# Editing a helical minibinder against an Echinicola DUF4304 protein

The binder covered a mostly helical face of a DUF4304 domain-containing protein from Echinicola, a surface of aromatic and aliphatic side chains bordered by loops with acidic and polar residues. The binder itself was a 70-residue minibinder with two helices.

Target sequence: MRITNLQKKALSDLLREVGLNVVDFEVSGMHKEFKVQYRYDYFSFSINRVGLQQYSIGILPVNSTKPISETGDWDYLISRFGVWAEQLAKELSTPTGWEHFESENYLDLKAIDLDRPFSSEEKKQVRKSLDHYKFYIDGQSAFGAEDKQVILDKLEELSGKLEEMNKFDWKSLLIGTLANVVMVLGLPSEVSGLIWEGLKSAFGGLRIDG

Starting binder: ELEEIQEEFQETLEEYFEIARQYREAKNRAPRSGSSGGEDDLEELKRRLKRAIRRMFRLIRRFQRARRRQ

The predicted pose of the binder on its target:
């Protein structure tokens, strides 16, 4: 009465067909149950065999916070899994703001000596970019005065960290700090877009080895 | 609700920093010439790191949409 290895292979083949990497999924379940969980978010597809050719499926799709529960045969399940996988693949390929950093190689993880501290010249360039960014933020009327001060304080903290962090840790902190500021301040999308635009403008010509 | 999204964001942010730490440590072990197993681990950690960043930005967008409805 188990979900067979042939059936499991069919599901993994569908993930690969839409361009998903199967290593990004966690598979769990015992006996009549089988769950495919995306490792990095809520998205899941669960299967429970309730009869000879009868399956109960639970879907956590990318475009809803409500789970979907359905029943059908194997052919129906495969069709629904394919749709779920396609929607997930499209969501994962949709720009999230991360692309603003790709042309600048902020997370170029191939570089040797990522653990190196910043050189004096590199620190000067980064601080110059941070100063331009602070000036940009200070000039934006869309930020309330209290929000503006929180952002400016965090940028000053990042400037100070250049003396005590290697390049990789500092780049990681920059990205995490800005994302956290947007969330903590509850900035609406049009205002948070200014943060990402300003970062691209201030650091767009800057290249940090590592 | 908003609080749940914020909690999940904080969990994801912590995971992001942990993956970054793991990548740095794995890279320091991998520079040995001829090691192929370490290179596969680095590529997996890179993929996980990029996905954590994408998830953080998706959670930000979900939070912004949920807040607009209030």
């Amino acid at each position: 009465m188990r979900i067979t290895n042939l059936q499991k292979k069919a599901l993994s083949d569908l993930l690969r067909e839409v361009g998903l990497n199967v290593v990004d999924f966690e598979v769990s379940g015992m006996h009549k149950e089988f769950k495919v969980q995306y490792r990095y978010d809520y998205f899941s597809f669960s299967i429970n065999r309730v009869g000879l050719q009868q399956y109960s499926i639970g879907i956590l799709p990318v475009n809803s916070t409500k789970p979907i529960s359905e029943t059908g045969d194997w052919d129906y399940l495969i069709s629904r899994f394919g749709v779920w996988a396609e929607q997930l693949a499209k969501e994962l390929s949709t720009p999230t703001g991360w692309e603003h950093f790709e042309s600048e190689n902020y997370l170029d993880l191939k570089a040797i000596d990522l653990d190196r501290p910043f050189s004096s010249e590199e620190k000067k360039q980064v601080r110059k970019s941070l100063d331009h960014y602070k000036f940009y933020i200070d000039g934006q009327s869309a930020f309330g005065a209290e929000d503006k001060q929180v952002i400016l304080d965090k940028l000053e903290e990042l400037s100070g960290k250049l003396e005590e962090m290697n390049k990789f840790d500092w780049k990681s902190l920059l990205i995490g700090t800005l994302a956290n500021v947007v969330m903590v301040l509850g900035l609406p999308s049009e205002v948070s877009g200014l943060i990402w635009e300003g970062l691209k403008s201030a650091f767009g010509g800057l290249r940090i080895d590592g | 609700e908003l609080e749940e999204i914020q909690e999940e964001f904080q969990e994801t942010l912590e995971e992001y920093f942990e993956i970054a730490r793991q990548y740095r440590e794995a890279k320091n072990r991998a520079p040995r010439s001829g090691s192929s197993g370490g290179e596969d681990d680095l590529e997996e950690l890179k993929r996980r790191l990029k996905r954590a960043i994408r998830r953080m930005f998706r959670l930000i967008r979900r939070f912004q949409r949920a807040r607009r409805r209030q």

Nothing was measured at the bench: the structures and the changes in binding were all computational predictions. Each design was built on the best so far, the incumbent, and its edits were kept only if it beat that incumbent. Edited residues always belong to the binder.

## 1. Gln10Lys/Asn28His/Arg47Glu

In helix 1, Gln10 hydrogen-bonded to target Asn180 and Asn28 grazed target Asp115. Arg47, in helix 2, had no stable partner. Predicted binding was weaker. Lys10 and Glu47 held no lasting contact, and His28 stayed marginal. The lost hydrogen bond may have contributed, though it was not tested alone.

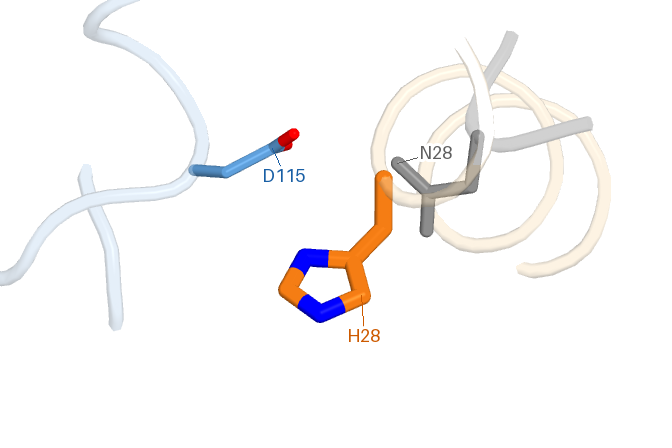
Asn28His beside target Asp115, with the old side chain gray, the new one orange and target residues blue. Only one of the repeated predictions is pictured each time, with dashes for its possible hydrogen bonds; the discussion ignores those that don't recur across predictions.

## 2. Phe9Ile/Tyr23Phe/Gln64Tyr

Phe9 lay against target Ala179, Asn180 and Met183, and Tyr23 against Phe168. Gln64, late in helix 2, hydrogen-bonded to target Ser192 and the Leu187 backbone. Predicted affinity fell sharply, and the binder could not be placed reliably. Tyrosine may have been too bulky to reproduce glutamine's bonds, while isoleucine offered less surface than phenylalanine.

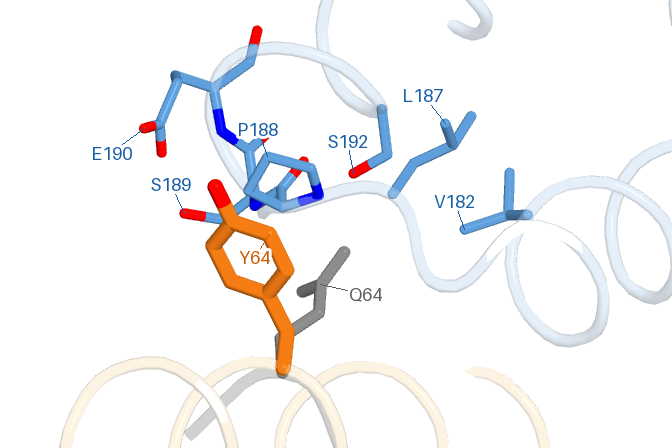
Gln64Tyr, laid onto the earlier design's pose, near target Leu187, Pro188, Ser189 and Ser192.

## 3. Ile5Glu/Asn28Gly/Arg48Gln

Ile5 brushed target Met183, Asn28 brushed Asp115, and Arg48 had no regular partner. Predicted binding was essentially unchanged, so the incumbent stayed. Glu5 skimmed target Thr65 and Met183, while Gly28 and Gln48 made no steady contact. These positions seemed too peripheral to matter much.

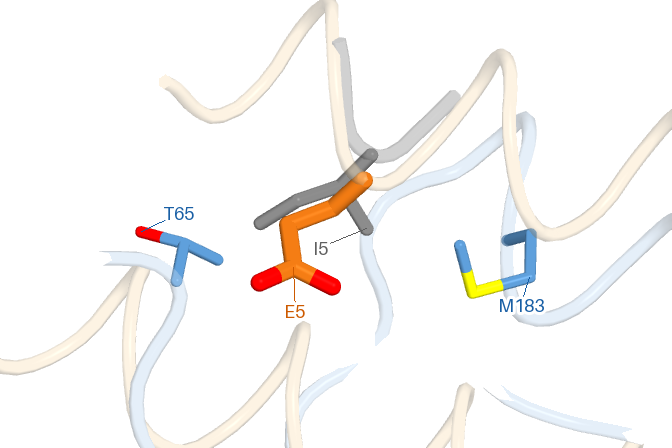
Ile5Glu with target Thr65 and Met183.

## 4. Phe57Asn/Ile60Leu

Both positions were in helix 2, where Phe57 rested on target Trp196 and Ile60 met Ala179, Val182 and Met183. The result was far weaker predicted binding, with no trustworthy pose. A small polar amide was probably a poor substitute for a ring on this greasy patch, although leucine's different branching could also have hurt.

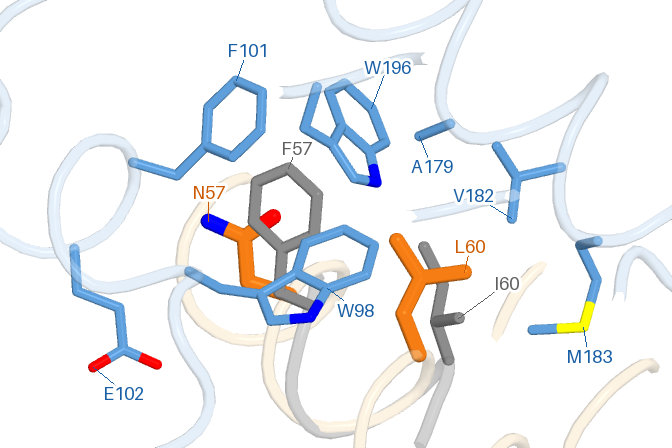
Ile60Leu and Phe57Asn among target Trp98, Phe101, Ala179, Val182, Met183 and Trp196.

## 5. Lys27Leu/Gln64Phe

Lys27, in helix 1, just reached target Ile112 and Leu114. Gln64 made its hydrogen bonds while lying along target Pro188 and Ser189. Predicted affinity dropped steeply, and the binding mode became uncertain. Phenylalanine cannot replace an amide's hydrogen bonds. Together with design 2, this suggested that an aromatic ring suited position 64 poorly.

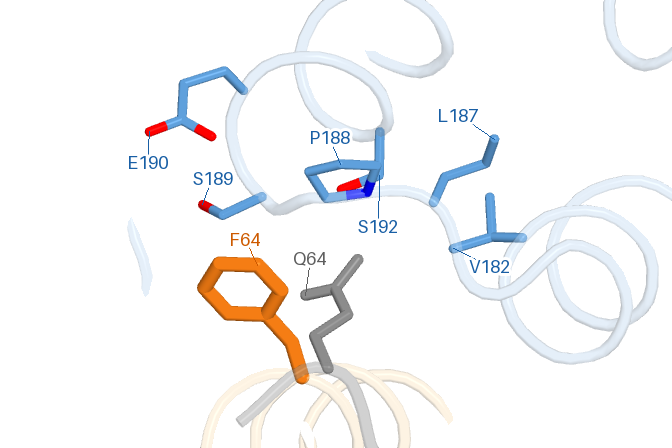
Gln64Phe near target Leu187, Pro188, Ser189 and Ser192.

## 6. Lys27Glu/Lys50Ala/Ile53Leu

Lys27 lightly touched target Ile112 and Leu114, Lys50 had no consistent partner, and Ile53 grazed Leu107 and Ile175. Binding was predicted to weaken. Leu53 settled against target Tyr106 and Ile175, and Ala50 stayed unengaged, but Glu27 sat close to target Asp115. Repulsion between those carboxylates plausibly outweighed the added packing.

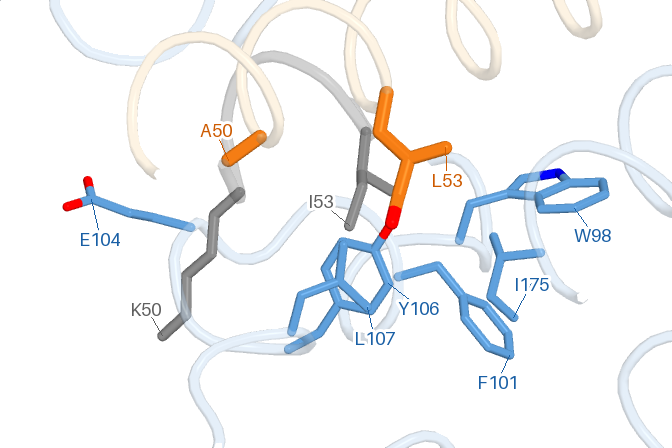
Ile53Leu and Lys50Ala with target Glu104, Tyr106, Leu107 and Ile175.

## 7. Leu49Ala/Ile53Ala

In helix 2, Leu49 skimmed target Leu109 and Phe168, and Ile53 skimmed Leu107 and Ile175. Predicted affinity held about level, and the edits were not kept. Ala49 lost contact, while Ala53 met target Trp98. Neither larger side chain had apparently contributed much in this pose.

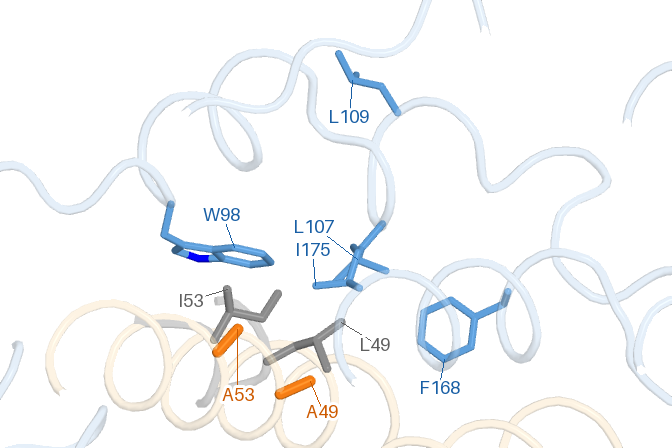
Ile53Ala and Leu49Ala near target Trp98, Leu109, Phe168 and Ile175.

## 8. Arg24Met/Arg62Met

Arg24, in helix 1, leaned on target Phe168 and formed a salt bridge with Asp169. Arg62, in helix 2, had no fixed partner. Predicted binding was stronger, and this design became the incumbent. Met24 gave up the salt bridge but lay against target Leu114, Asp115 and Phe168, while Met62 reached Ser64. Broader packing by the flexible, nonpolar methionines may have repaid the loss, but their shares could not be separated.

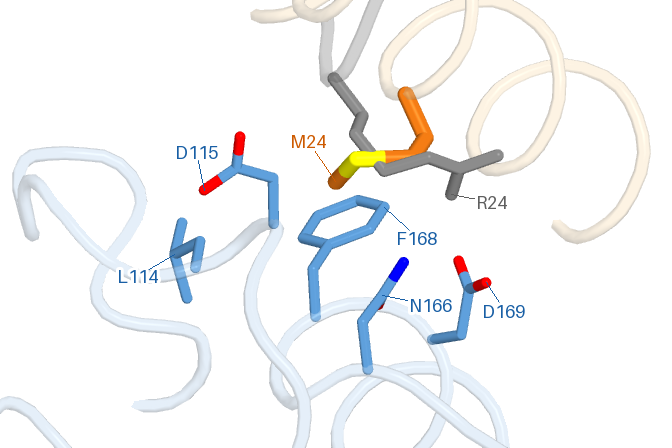
Arg24Met with target Leu114, Asp115, Phe168 and Asp169.

## 9. Leu13Tyr/Ala20Ile/Tyr23Arg

Along helix 1, Leu13 contacted target Gly176 and Asn180, while Ala20 and Tyr23 both met Phe168. Predicted affinity rose, and all three edits were carried forward. Tyr13 lay against target Asn180, Ile20 against Ser172 and Leu173, and Arg23 formed salt bridges with Asp115 and Asp169 while still touching Phe168.

The gain likely combined fuller packing with a positive charge at an acidic patch. Binder Gln10 lost its hydrogen bond to target Asn180, so that bond appeared dispensable here.

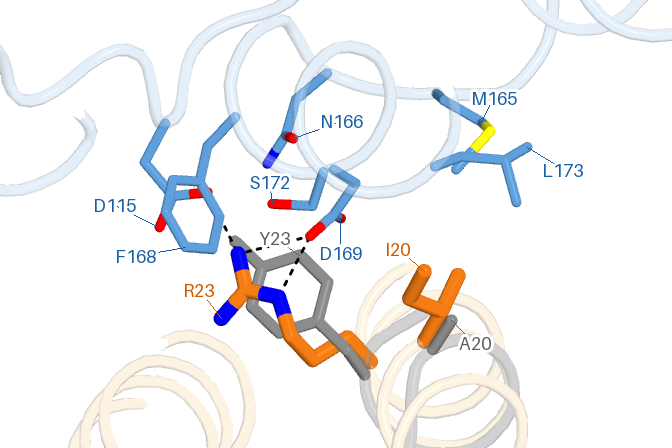
Tyr23Arg and Ala20Ile, with the old binder laid onto the new pose, near target Asp115, Phe168, Asp169, Ser172 and Leu173.

## 10. Phe9Leu/Arg58Ile

Phe9 still covered target Ala179, Asn180 and Met183. Arg58, in helix 2, formed salt bridges with target Asp41 and Glu91, touched Phe43 and hydrogen-bonded to the Val62 backbone. Predicted binding was much weaker, and no dependable pose emerged. Isoleucine could supply none of those polar interactions, and the smaller Leu9 may have compounded the loss.

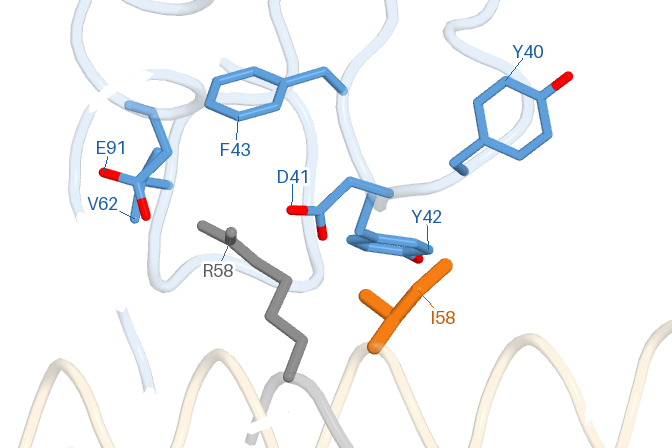
Arg58Ile with target Asp41, Phe43, Val62 and Glu91.

## 11. Phe9Leu/Ile60Met

Phe9 and Ile60, from opposite helices, shared target Ala179 and Met183. Phe9 also met Asn180, and Ile60 met Val182. A large fall in predicted affinity followed. Leu9 retained only Met183, while Met60 kept Ala179 and Val182 but traded Met183 for Trp98. The original pair probably fitted this stretch of target helix more closely.

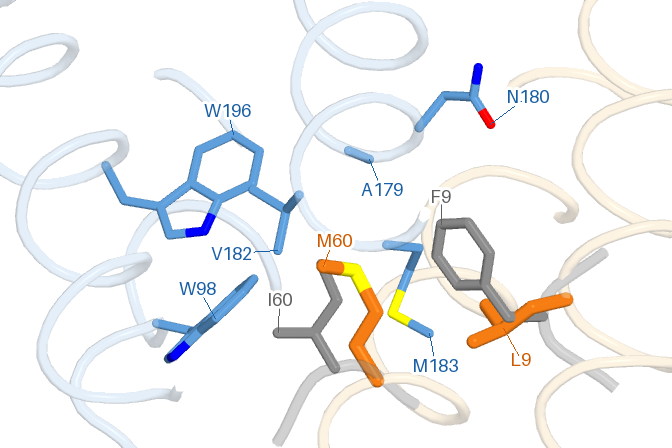
Ile60Met and Phe9Leu around target Trp98, Ala179, Asn180, Val182 and Met183.

## 12. Glu15Asp/Leu49Tyr/Ile53Asp

In the incumbent, Glu15 hydrogen-bonded to target Tyr42, Leu49 lay against Phe168 and Ser172, and Ile53 also met Ser172. The design was predicted to bind more weakly. Asp15 kept its bond, Tyr49 added one to target Ser172, and Asp53 paired with Lys110, although binder Ile20 lost target Leu173. The contacts gave no clear explanation, but stripping water from a carboxylate at position 53 may have cost more than the salt bridge returned.

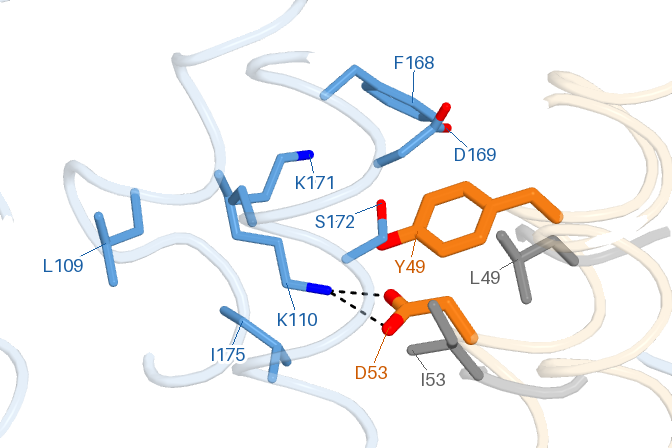
Leu49Tyr and Ile53Asp near target Lys110, Phe168, Ser172 and Ile175.

## 13. Phe9Val/Ile20Trp

Phe9 sat over target Ala179, Asn180 and Met183, and Ile20 over Ser172 and Leu173. Predicted binding weakened greatly, leaving the binder's placement in doubt. Valine likely underfilled the first site, and tryptophan may have crowded the second, where alanine and isoleucine had both fitted.

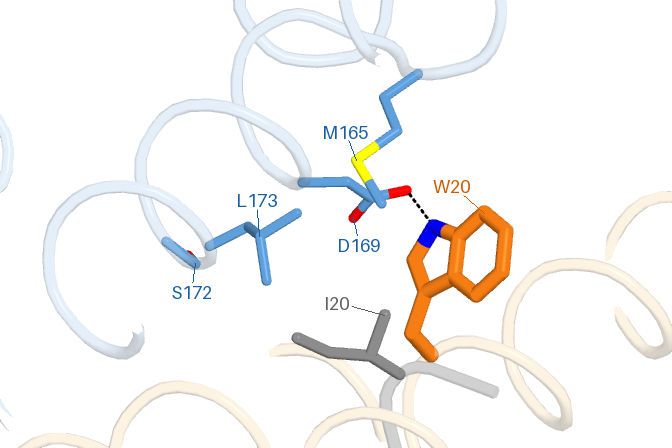
Ile20Trp beside target Met165, Asp169, Ser172 and Leu173.

## 14. Arg23Lys/Phe57Val

Arg23 bridged target Asp115 and Asp169, while Phe57 nestled among Trp98, Ile175 and Trp196. Predicted affinity was far lower. Lys23 kept the salt bridge to Asp169 but not to Asp115, and Val57 reached only Trp98. Arginine's broad guanidinium can span carboxylates more readily than lysine's amine, and valine was probably too small for the hydrophobic cluster. Either loss could have dominated.

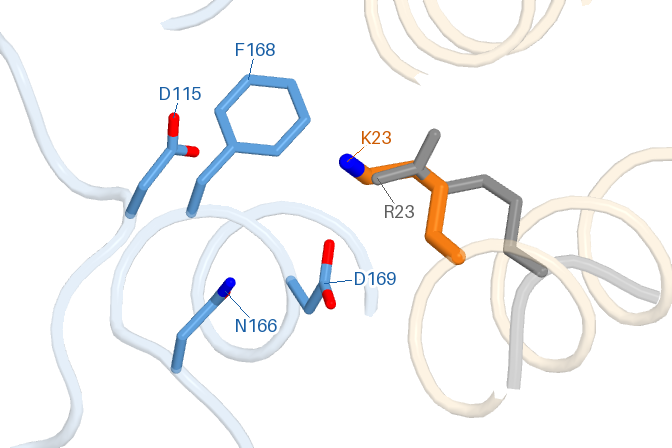
Arg23Lys with target Asp115, Asn166, Phe168 and Asp169.

## 15. Phe17Leu/Lys27Arg/Lys50Asn

Phe17 rested on target Leu173, Lys27 grazed Asn166 and Asp169, and Lys50 now lay against Phe168. Predicted binding strengthened, making this the new incumbent. Leu17 only skimmed Leu173, but Arg27 lay along target Asn166 and formed a salt bridge with Asp169, and Asn50 hydrogen-bonded to Glu104. These polar contacts were the likeliest source of the gain, consistent with the poorer showing of glutamate at position 27.

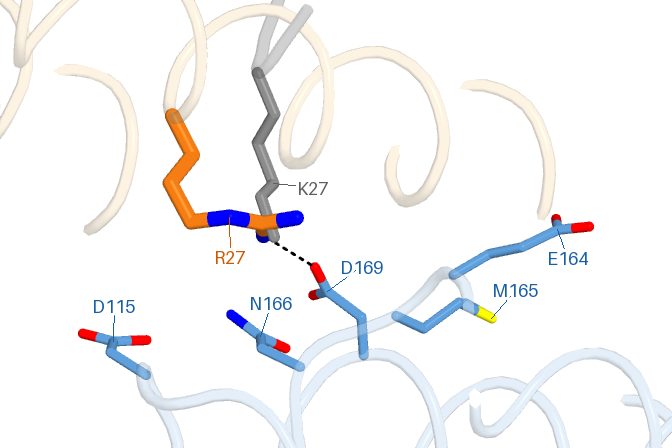
Lys27Arg near target Asp115, Asn166 and Asp169.

## 16. Arg58Asn/Leu59Ser/Arg61Phe

Arg58 paired with target Asp41 and touched Phe43, and Leu59 brushed Thr65 and Met183. Arg61 lay along target Thr96 and Trp98 and paired with Glu102. Predicted affinity fell. All three replacements made only glancing contact, and both salt bridges disappeared. This acidic flank seemed to favor long, positively charged side chains.

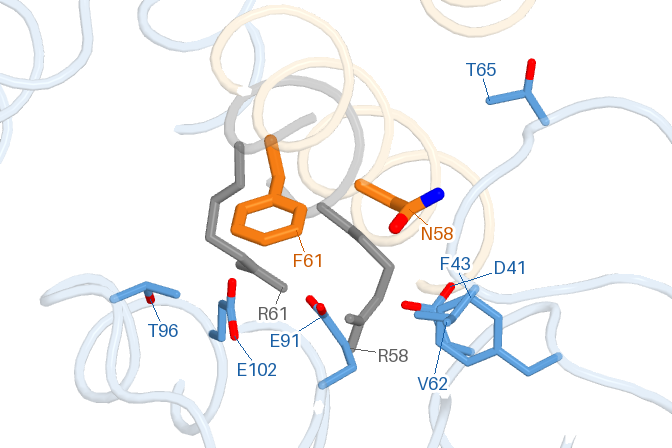
Arg58Asn and Arg61Phe with target Asp41, Phe43, Thr96 and Glu102.

## 17. Glu11Gln/Lys46Arg/Arg65Ala

Glu11 had no lasting partner, Lys46 leaned on target Phe168, and Arg65 just reached Glu91. Predicted binding hardly moved, and the incumbent remained. Gln11 and Ala65 were unengaged. Arg46 kept Phe168 and hydrogen-bonded to the target's Leu109 backbone, but binder Asn50 lost its bond to target Glu104, perhaps cancelling any benefit.

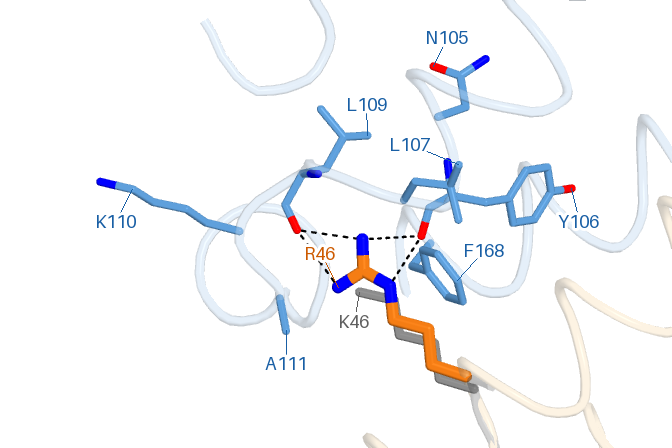
Lys46Arg near target Leu109, Lys110 and Phe168.

## What this target wanted from a binder

The best overall was design 15, which carried Leu13Tyr/Phe17Leu/Ala20Ile/Tyr23Arg/Arg24Met/Lys27Arg/Lys50Asn/Arg62Met. Its interface was modelled with confidence, and its predicted binding was far stronger than the starting binder's.

Final binder: ELEEIQEEFQETYEEYLEIIRQRMEARNRAPRSGSSGGEDDLEELKRRLNRAIRRMFRLIRMFQRARRRQ

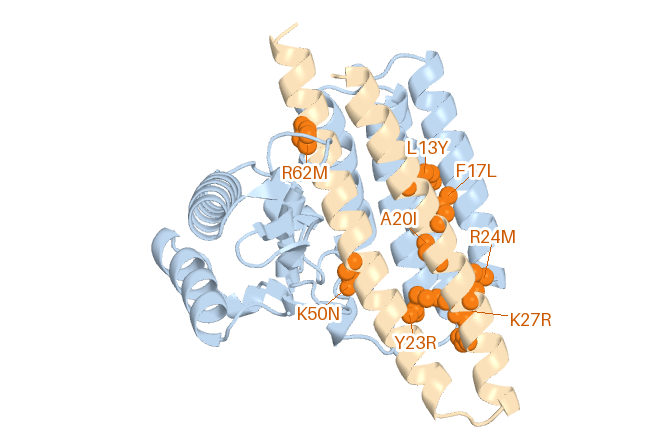
The whole final complex, with the target pale blue, the binder pale orange and side chains that differ from the start as orange spheres.

The predictions favored a hydrophobic center: binder Phe9 and Ile60 around target Ala179 and Met183, and binder Phe57 against target Phe101, Ile175 and Trp196. Beside it they favored the amide of binder Gln64, hydrogen-bonded to target Ser192 and the Leu187 backbone. Every design that changed one of these four positions had far weaker predicted binding, although none changed one alone.

Around that center, the predictions favored binder arginines facing target carboxylates: Arg23 at Asp115 and Asp169, Arg27 at Asp169, Arg58 at Asp41, and Arg61 at Glu102. Binder Tyr13, Ile20 and Met24 supplied packing along helix 1, and Asn50 offered a hydrogen bond to target Glu104.

The changes to avoid, as far as these grouped edits could show, were smaller side chains at binder positions 9 and 57, reshaping at 60, aromatics at 64, tryptophan at 20, acids at 27 or 53, and loss of the arginines at 58 and 61. Peripheral positions such as 5, 11, 48 and 65 were replaced with little predicted effect.